User: The target is UPF0201 protein IPdc08_01048, from Archaea.

Target sequence: MKISLKAVIYPTENSEKVSKAVKNIFPDLKLEVEKRKGYSVIKGKAKEIKALEKLYKMLRKEKILDTARNALMRTKQEDKVFFTINKQAAYVGRLNFSVESTLGAIEVEIEDGNIDVFIDWLAPETFEGKEI

Starting minibinder: MSKEDKIFEIIKKEGYELFREISDIIEEMIANRIPGAYKILRIKQGIQKIFLGGVEKYEEAREAQ

A model of the two together, with the target as the first chain:
Amino acid sequence: MKISLKAVIYPTENSEKVSKAVKNIFPDLKLEVEKRKGYSVIKGKAKEIKALEKLYKMLRKEKILDTARNALMRTKQEDKVFFTINKQAAYVGRLNFSVESTLGAIEVEIEDGNIDVFIDWLAPETFEGKEI
Amino acid sequence: MSKEDKIFEIIKKEGYELFREISDIIEEMIANRIPGAYKILRIKQGIQKIFLGGVEKYEEAREAQ
Repeated sequence: MKISLKAVIYPTENSEKVSKAVKNIFPDLKLEVEKRKGYSVIKGKAKEIKALEKLYKMLRKEKILDTARNALMRTKQEDKVFFTINKQAAYVGRLNFSVESTLGAIEVEIEDGNIDVFIDWLAPETFEGKEI
Repeated sequence: MSKEDKIFEIIKKEGYELFREISDIIEEMIANRIPGAYKILRIKQGIQKIFLGGVEKYEEAREAQ
């Protein structure tokens, strides 16, 4: 399994707040900040599913498993899925996938040899709002 | 520094502060589950993107002198 994360820090944003937004969802992910001309980029990588434990719990607490599953299934390729998280929502501890601009996004890519098993683990199908 | 450059520096500084202040308010709306928070966030991000593009273009033109 390979987890890759990217979040841009624009000059209109507070870098500490963007970093906190990422850590609120991915507290165990090691983050590096790369400076660019006029902005910075937070990057994170992990190889262990443990890095996704907080995300797993938040999806159930916020009762958005169907939304998350639809996002994962729409982007699924052979062994990869991609999704975006609203970084301003993440800063205040909310999980939201309705991101229309990369300006507002935490971008996440997951590669796994059993990507369908991963999708079913993270965002299983539900019945009447309950995990099945 | 030209008067044009002075105006630009004011716009840039005030714009950075404006978007930071607006973001604080939107974050509070999201935290309190206030309806329309994500709609106004989307509008703000659209304006913010235009502002950042304008800043970049002005600075590139000034560097080419």

Advisor: Every structure and outcome here is predicted, and none comes from measurement.

User: The first binder mutant combines p.Asp24Ile, p.Arg42Tyr, p.Lys49Gln and p.Leu52Trp. Asp24 and Arg42 form salt bridges with target Lys17 and Glu100, Lys49 grazes target Leu103, and Leu52 rests against the target's Tyr10–Thr12 loop. What happens?

Advisor: It ranks far lower than the starting design, which remains the parent. No reliable bound arrangement emerges. Lost salt bridges or crowding by tryptophan could be responsible, but their effects cannot be separated.

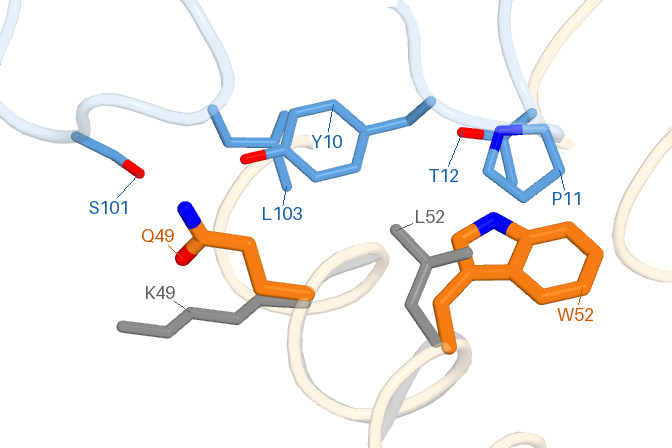
Mutations p.Leu52Trp and p.Lys49Gln are overlaid on the parent's pose, with old side chains gray, new ones orange, and target Tyr10, Pro11, Thr12, Ser101 and Leu103 blue. Only one of the repeated predictions is pictured each time, with dashes for its possible hydrogen bonds; the text follows the consensus of the predictions, so the two can differ.

User: What about p.Ala64Lys? Ala64, at the end of helix 2, makes no lasting target contact.

Advisor: The ranking is essentially unchanged, and the parent stays. Lysine finds no steady partner either, which probably explains the indifference.

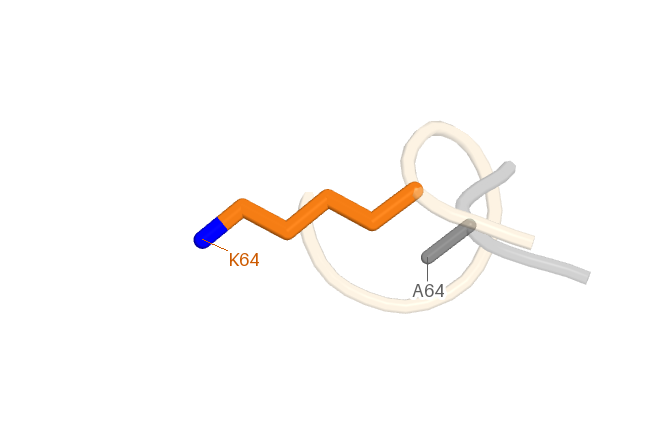
Mutation p.Ala64Lys is shown with no target residue nearby.

User: And p.Lys49Met, where the helix 2 lysine only brushes target Leu103?

Advisor: This mutant is predicted to bind far worse and is dropped. It cannot be placed confidently on the target, an effect that so faint a contact does not explain.

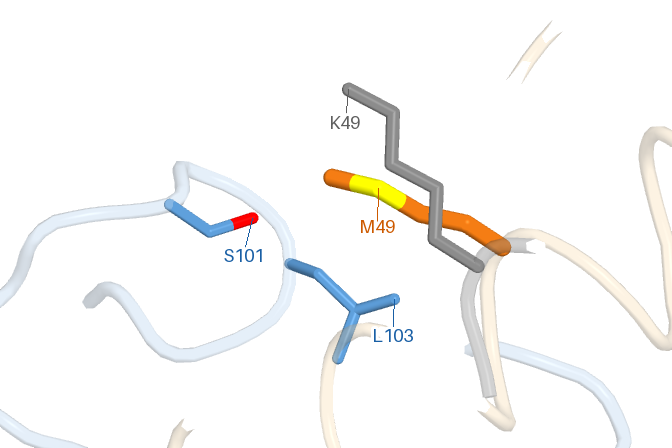
Mutation p.Lys49Met is overlaid on the parent's pose near target Ser101 and Leu103.

User: Gly54, also in helix 2, has no steady target contact. How does p.Gly54Leu fare?

Advisor: It ranks higher and becomes the parent. Leucine also stays off the target, while binder Arg20 gains contact with target Thr12 and Glu13, and binder Phe51 leaves Thr12. Replacing a flexible glycine may stabilize the helix.

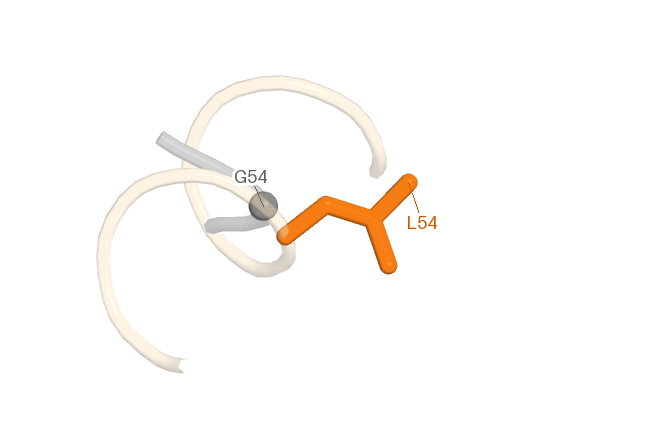
Mutation p.Gly54Leu is shown with no target residue nearby.

User: In helix 1, Glu27 forms a salt bridge with target Lys17 and lies against target Tyr91 and Gln88. What does p.Glu27Phe do?

Advisor: Predicted binding is worse, so glutamate stays. The ring still meets Gln88 and Tyr91, but the salt bridge is gone, and in this parent packing apparently does not compensate.

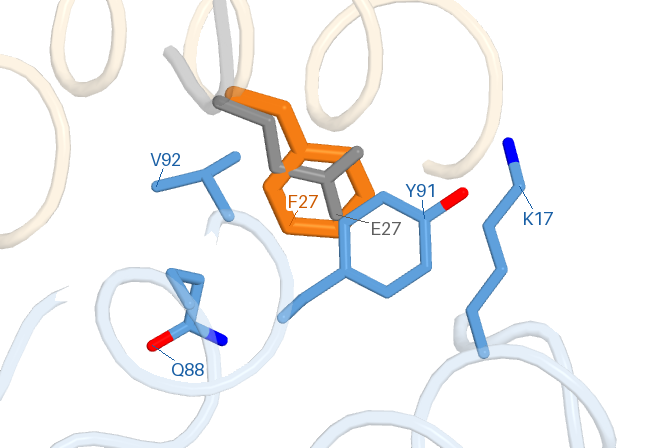
Mutation p.Glu27Phe appears with target Lys17, Gln88, Tyr91 and Val92.

User: Arg33, in the binder's loop, lies against target Arg94, bringing two positive charges together. What about p.Arg33Glu?

Advisor: The mutant is predicted to bind better and is the new parent. Glu33 keeps the contact with Arg94 and adds a salt bridge, probably turning repulsion into attraction.

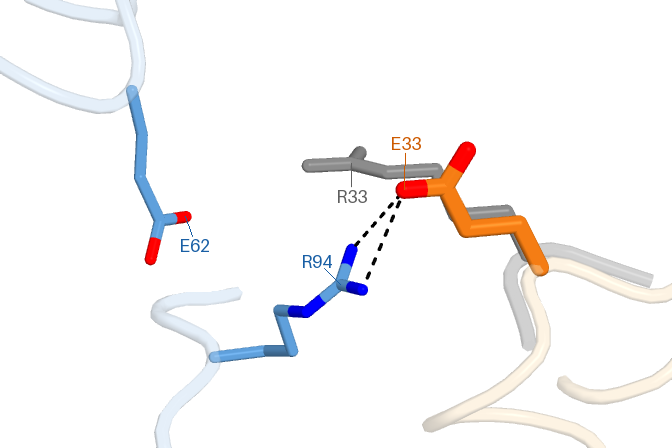
Mutation p.Arg33Glu appears with target Glu62 and Arg94.

User: Suppose that glutamate, paired with target Arg94, is replaced through p.Glu33Leu?

Advisor: That ranks lower, and Glu33 is kept. Leucine still touches Arg94 but cannot pair with its charge, suggesting that the salt bridge contributes here.

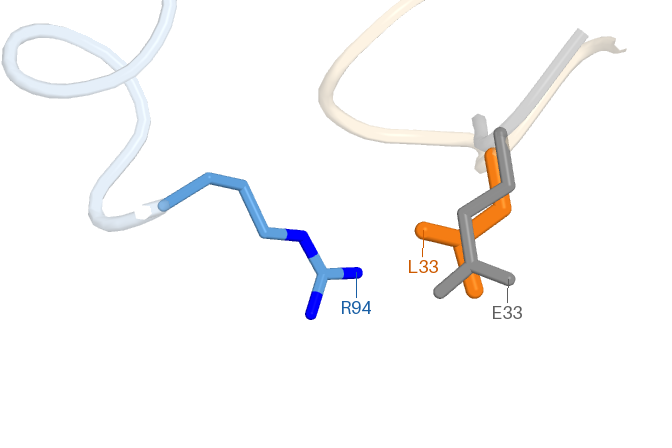
Mutation p.Glu33Leu appears beside target Arg94.

User: How does p.Glu27Phe fare in this parent, where Glu27 pairs with target Lys17 and touches target Tyr91?

Advisor: It ranks far lower and is discarded. Phenylalanine contacts target Lys17, Gln88 and Tyr91, while binder Ile30 loses target Ala89 and binder Arg42 loses target Glu100. The missing salt bridge is again a plausible cost.

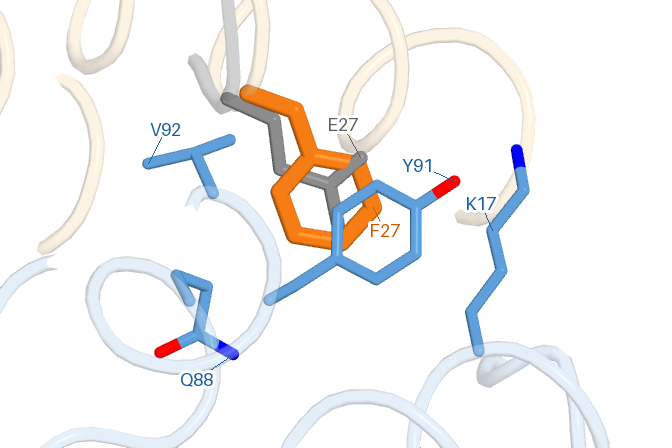
Mutation p.Glu27Phe sits among target Lys17, Gln88, Tyr91 and Val92.

User: Ile30, in helix 1, nestles against target Gln88, Ala89 and Val92. What follows from p.Ile30Gln?

Advisor: Binding is predicted to be far worse, so isoleucine stays. No dependable pose is found. A polar amide probably suits the hydrophobic patch around Ala89 and Val92 poorly.

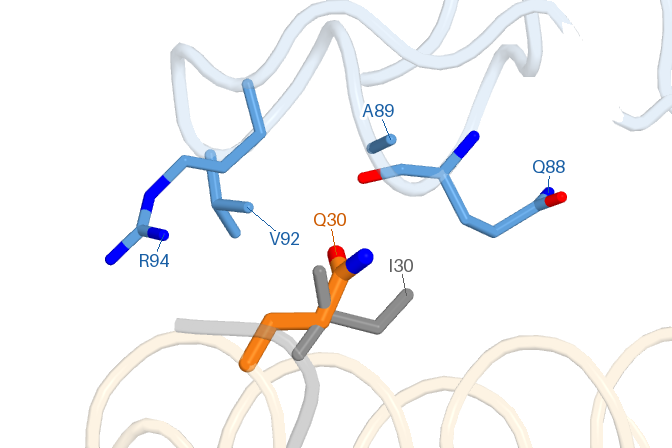
Mutation p.Ile30Gln is overlaid on the parent's pose near target Gln88, Ala89, Val92 and Arg94.

User: Consider p.Tyr16Asn, p.Arg20Tyr, p.Glu27Arg and p.Arg42Tyr together. Tyr16 covers target Pro11 and Thr12, while Arg20 hydrogen-bonds to that proline's backbone and touches target Glu13. Glu27 meets target Lys17 and Tyr91, and Arg42 touches target Glu100.

Advisor: The combination ranks far lower, leaving the parent in place. Its position on the target is uncertain. Arg27 might repel target Lys17, and the hold on Pro11 might weaken, but no single mutation can be blamed.

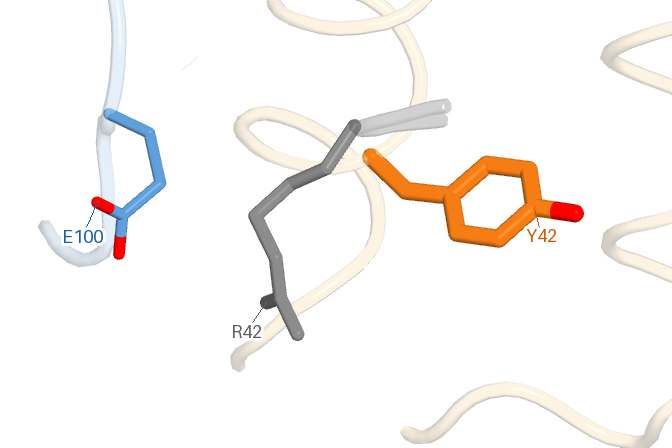
Mutation p.Arg42Tyr is overlaid on the parent's pose beside target Glu100.

User: What does p.Lys49Met do in the current parent, where Lys49 still just grazes target Leu103?

Advisor: Again the mutant is predicted to bind far worse and is set aside. Methionine lies against Leu103, and binder Arg20 loses target Glu13. These small changes hardly account for so large a drop.

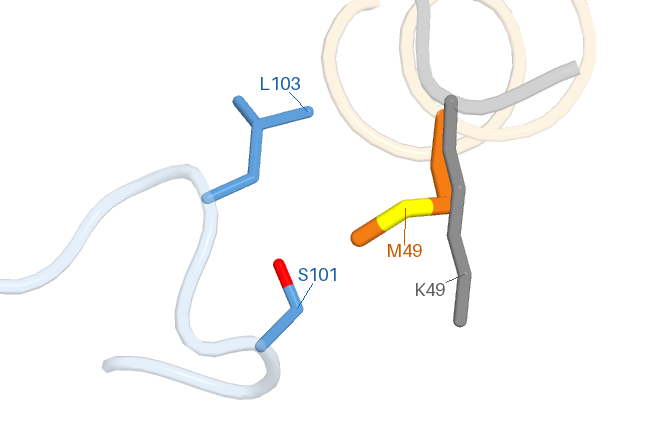
Mutation p.Lys49Met appears with target Ser101 and Leu103.

User: How about p.Arg20Asp, p.Leu41Ala, p.Gln45Arg and p.Leu52Asn? Arg20 meets target Pro11 and Glu13, and Leu41 rests on target Gln88. Gln45 hydrogen-bonds to that glutamine and touches target Leu103, while Leu52 covers target Tyr10–Thr12.

Advisor: This ranks far lower and is not kept. There is no trustworthy pose to inspect. Replacing both leucines plausibly strips away hydrophobic packing, though the lost hydrogen bonds could matter too.

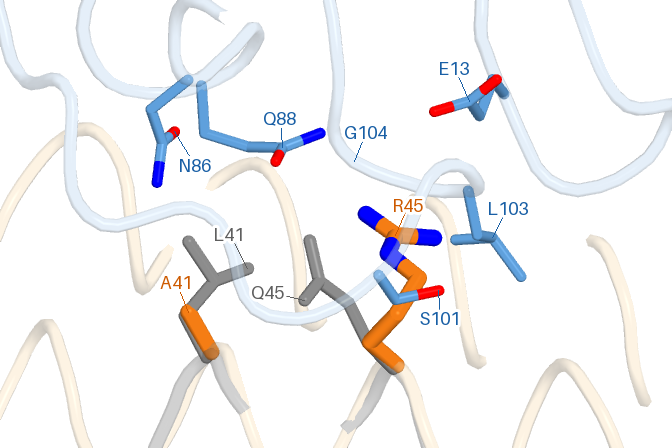
Mutations p.Gln45Arg and p.Leu41Ala are overlaid on the parent's pose near target Glu13, Asn86, Gln88 and Leu103.

User: And p.Glu27Gln, at the glutamate that pairs with target Lys17 and touches target Tyr91?

Advisor: Far worse binding is predicted, so the parent stands. Glutamine keeps Tyr91 and hydrogen-bonds to target Gln88 but loses the salt bridge. Because its size is nearly the same, charge seems to be glutamate's main contribution.

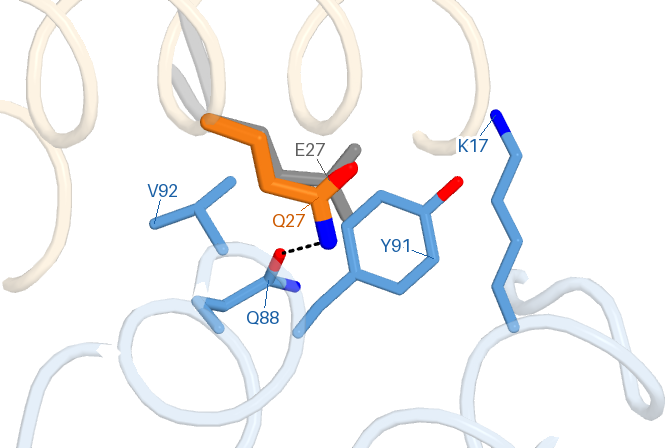
Mutation p.Glu27Gln appears with target Lys17, Gln88, Tyr91 and Val92.

User: Take p.Phe19Ser, p.Asp24Tyr, p.Gln48Val and p.Lys49Asp. Phe19 touches target Thr12, and Asp24 pairs with target Lys17. Gln48 hydrogen-bonds to Thr12 and contacts target Leu103, which Lys49 brushes.

Advisor: The mutant ranks far lower and is dropped. It has no convincing placement. Losing two partners of Thr12 along with a salt bridge is a possible reason, with individual shares unknown.

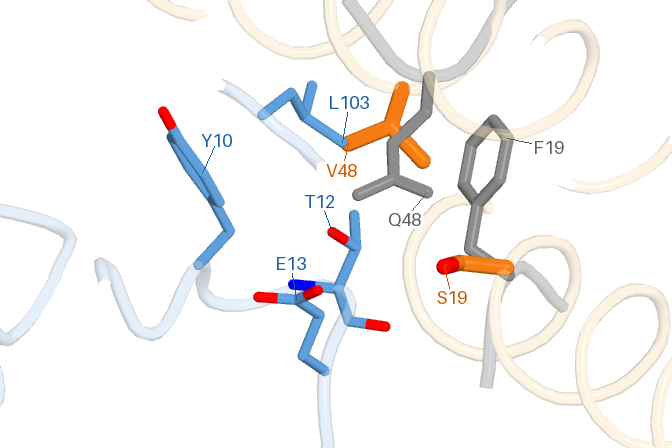
Mutations p.Gln48Val and p.Phe19Ser are overlaid on the parent's pose near target Tyr10, Thr12, Glu13 and Leu103.

User: What about p.Ser23Asp, p.Glu27Phe, p.Glu33Arg and p.Lys49Met? Ser23, in helix 1, has no steady target contact. Glu27 meets target Lys17 and Tyr91, Glu33 pairs with target Arg94, and Lys49 skims target Leu103.

Advisor: Together they are predicted to bind better, and this becomes the parent. Phe27 spreads across target Lys17, Gln88, Tyr91 and now Val92. Met49 reaches target Tyr10, and binder Ile26 gains target Gln88. Yet two salt bridges vanish, and Asp23 and Arg33 sit near like charges, target Glu13 and Arg94.

Phe27 and Met49 each rank lower alone, as does Arg33 against Glu33, so their effects appear to depend on context. A subtly shifted fit may improve packing. Asp23 is never tested alone and cannot be given the credit.

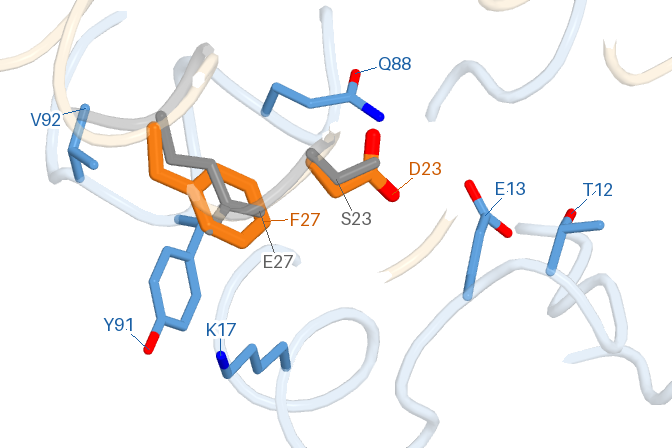
Mutations p.Glu27Phe and p.Ser23Asp appear with target Thr12, Glu13, Lys17, Gln88, Tyr91 and Val92.

User: Ile34, in the binder's loop, makes no lasting target contact. What does p.Ile34Glu do?

Advisor: It ranks far lower, so isoleucine stays. Glutamate has no steady target contact either, but binder Ile26 and Met49 lose target Gln88 and Tyr10, while binder Phe51 regains target Thr12. Ile34 may support the loop that positions both helices.

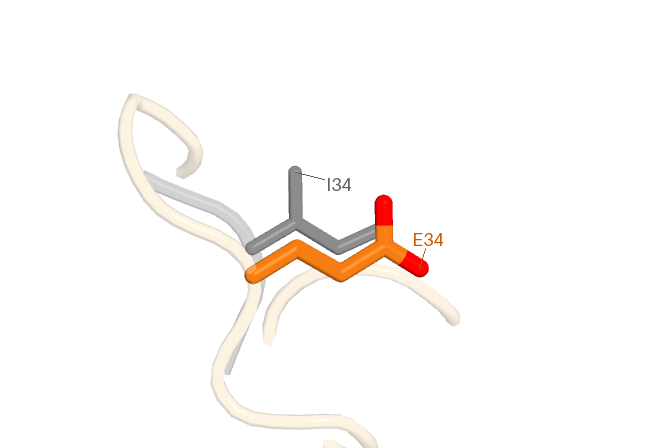
Mutation p.Ile34Glu is shown with no target residue nearby.

User: Which design is best overall?

Advisor: The one carrying p.Ser23Asp, p.Glu27Phe, p.Lys49Met and p.Gly54Leu, with the original Arg33 restored. It is predicted to bind far better than the start, with a confidently modelled interface.

Its sequence: MSKEDKIFEIIKKEGYELFREIDDIIFEMIANRIPGAYKILRIKQGIQMIFLGLVEKYEEAREAQ

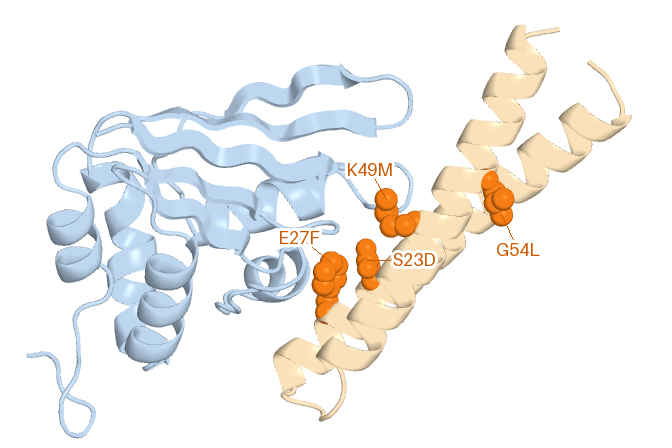
The final complex shows the target in pale blue, the binder in pale orange and the changed side chains as orange spheres.

User: What does this target want from a binder?

Advisor: The predictions favor covering two patches. At the target's Tyr10–Thr12 loop, binder Tyr16, Phe19, Met49 and Leu52 supply aromatic or hydrophobic packing, while Arg20 and Gln48 supply hydrogen bonds. At the target's Gln88–Val92 helix, the binder presents Ile26, Phe27, Ile30, Ala31, Tyr38 and Leu41, with the clearest evidence for a hydrophobic residue at 30. Binder Asp24 and Glu63 add salt bridges to target Lys17 and Lys37. Most of these roles are inferred from contacts rather than single mutations.

Taken singly, the favored binder residues are glutamate at 27 and 33 and lysine at 49. Phe27 and Met49 come out ahead only in the combination with Asp23 and Arg33. Away from the interface, leucine is favored over glycine at 54. The predictions argue against glutamine at 27 or 30, glutamate at 34, and removing several partners of the target's Tyr10–Thr12 loop at once.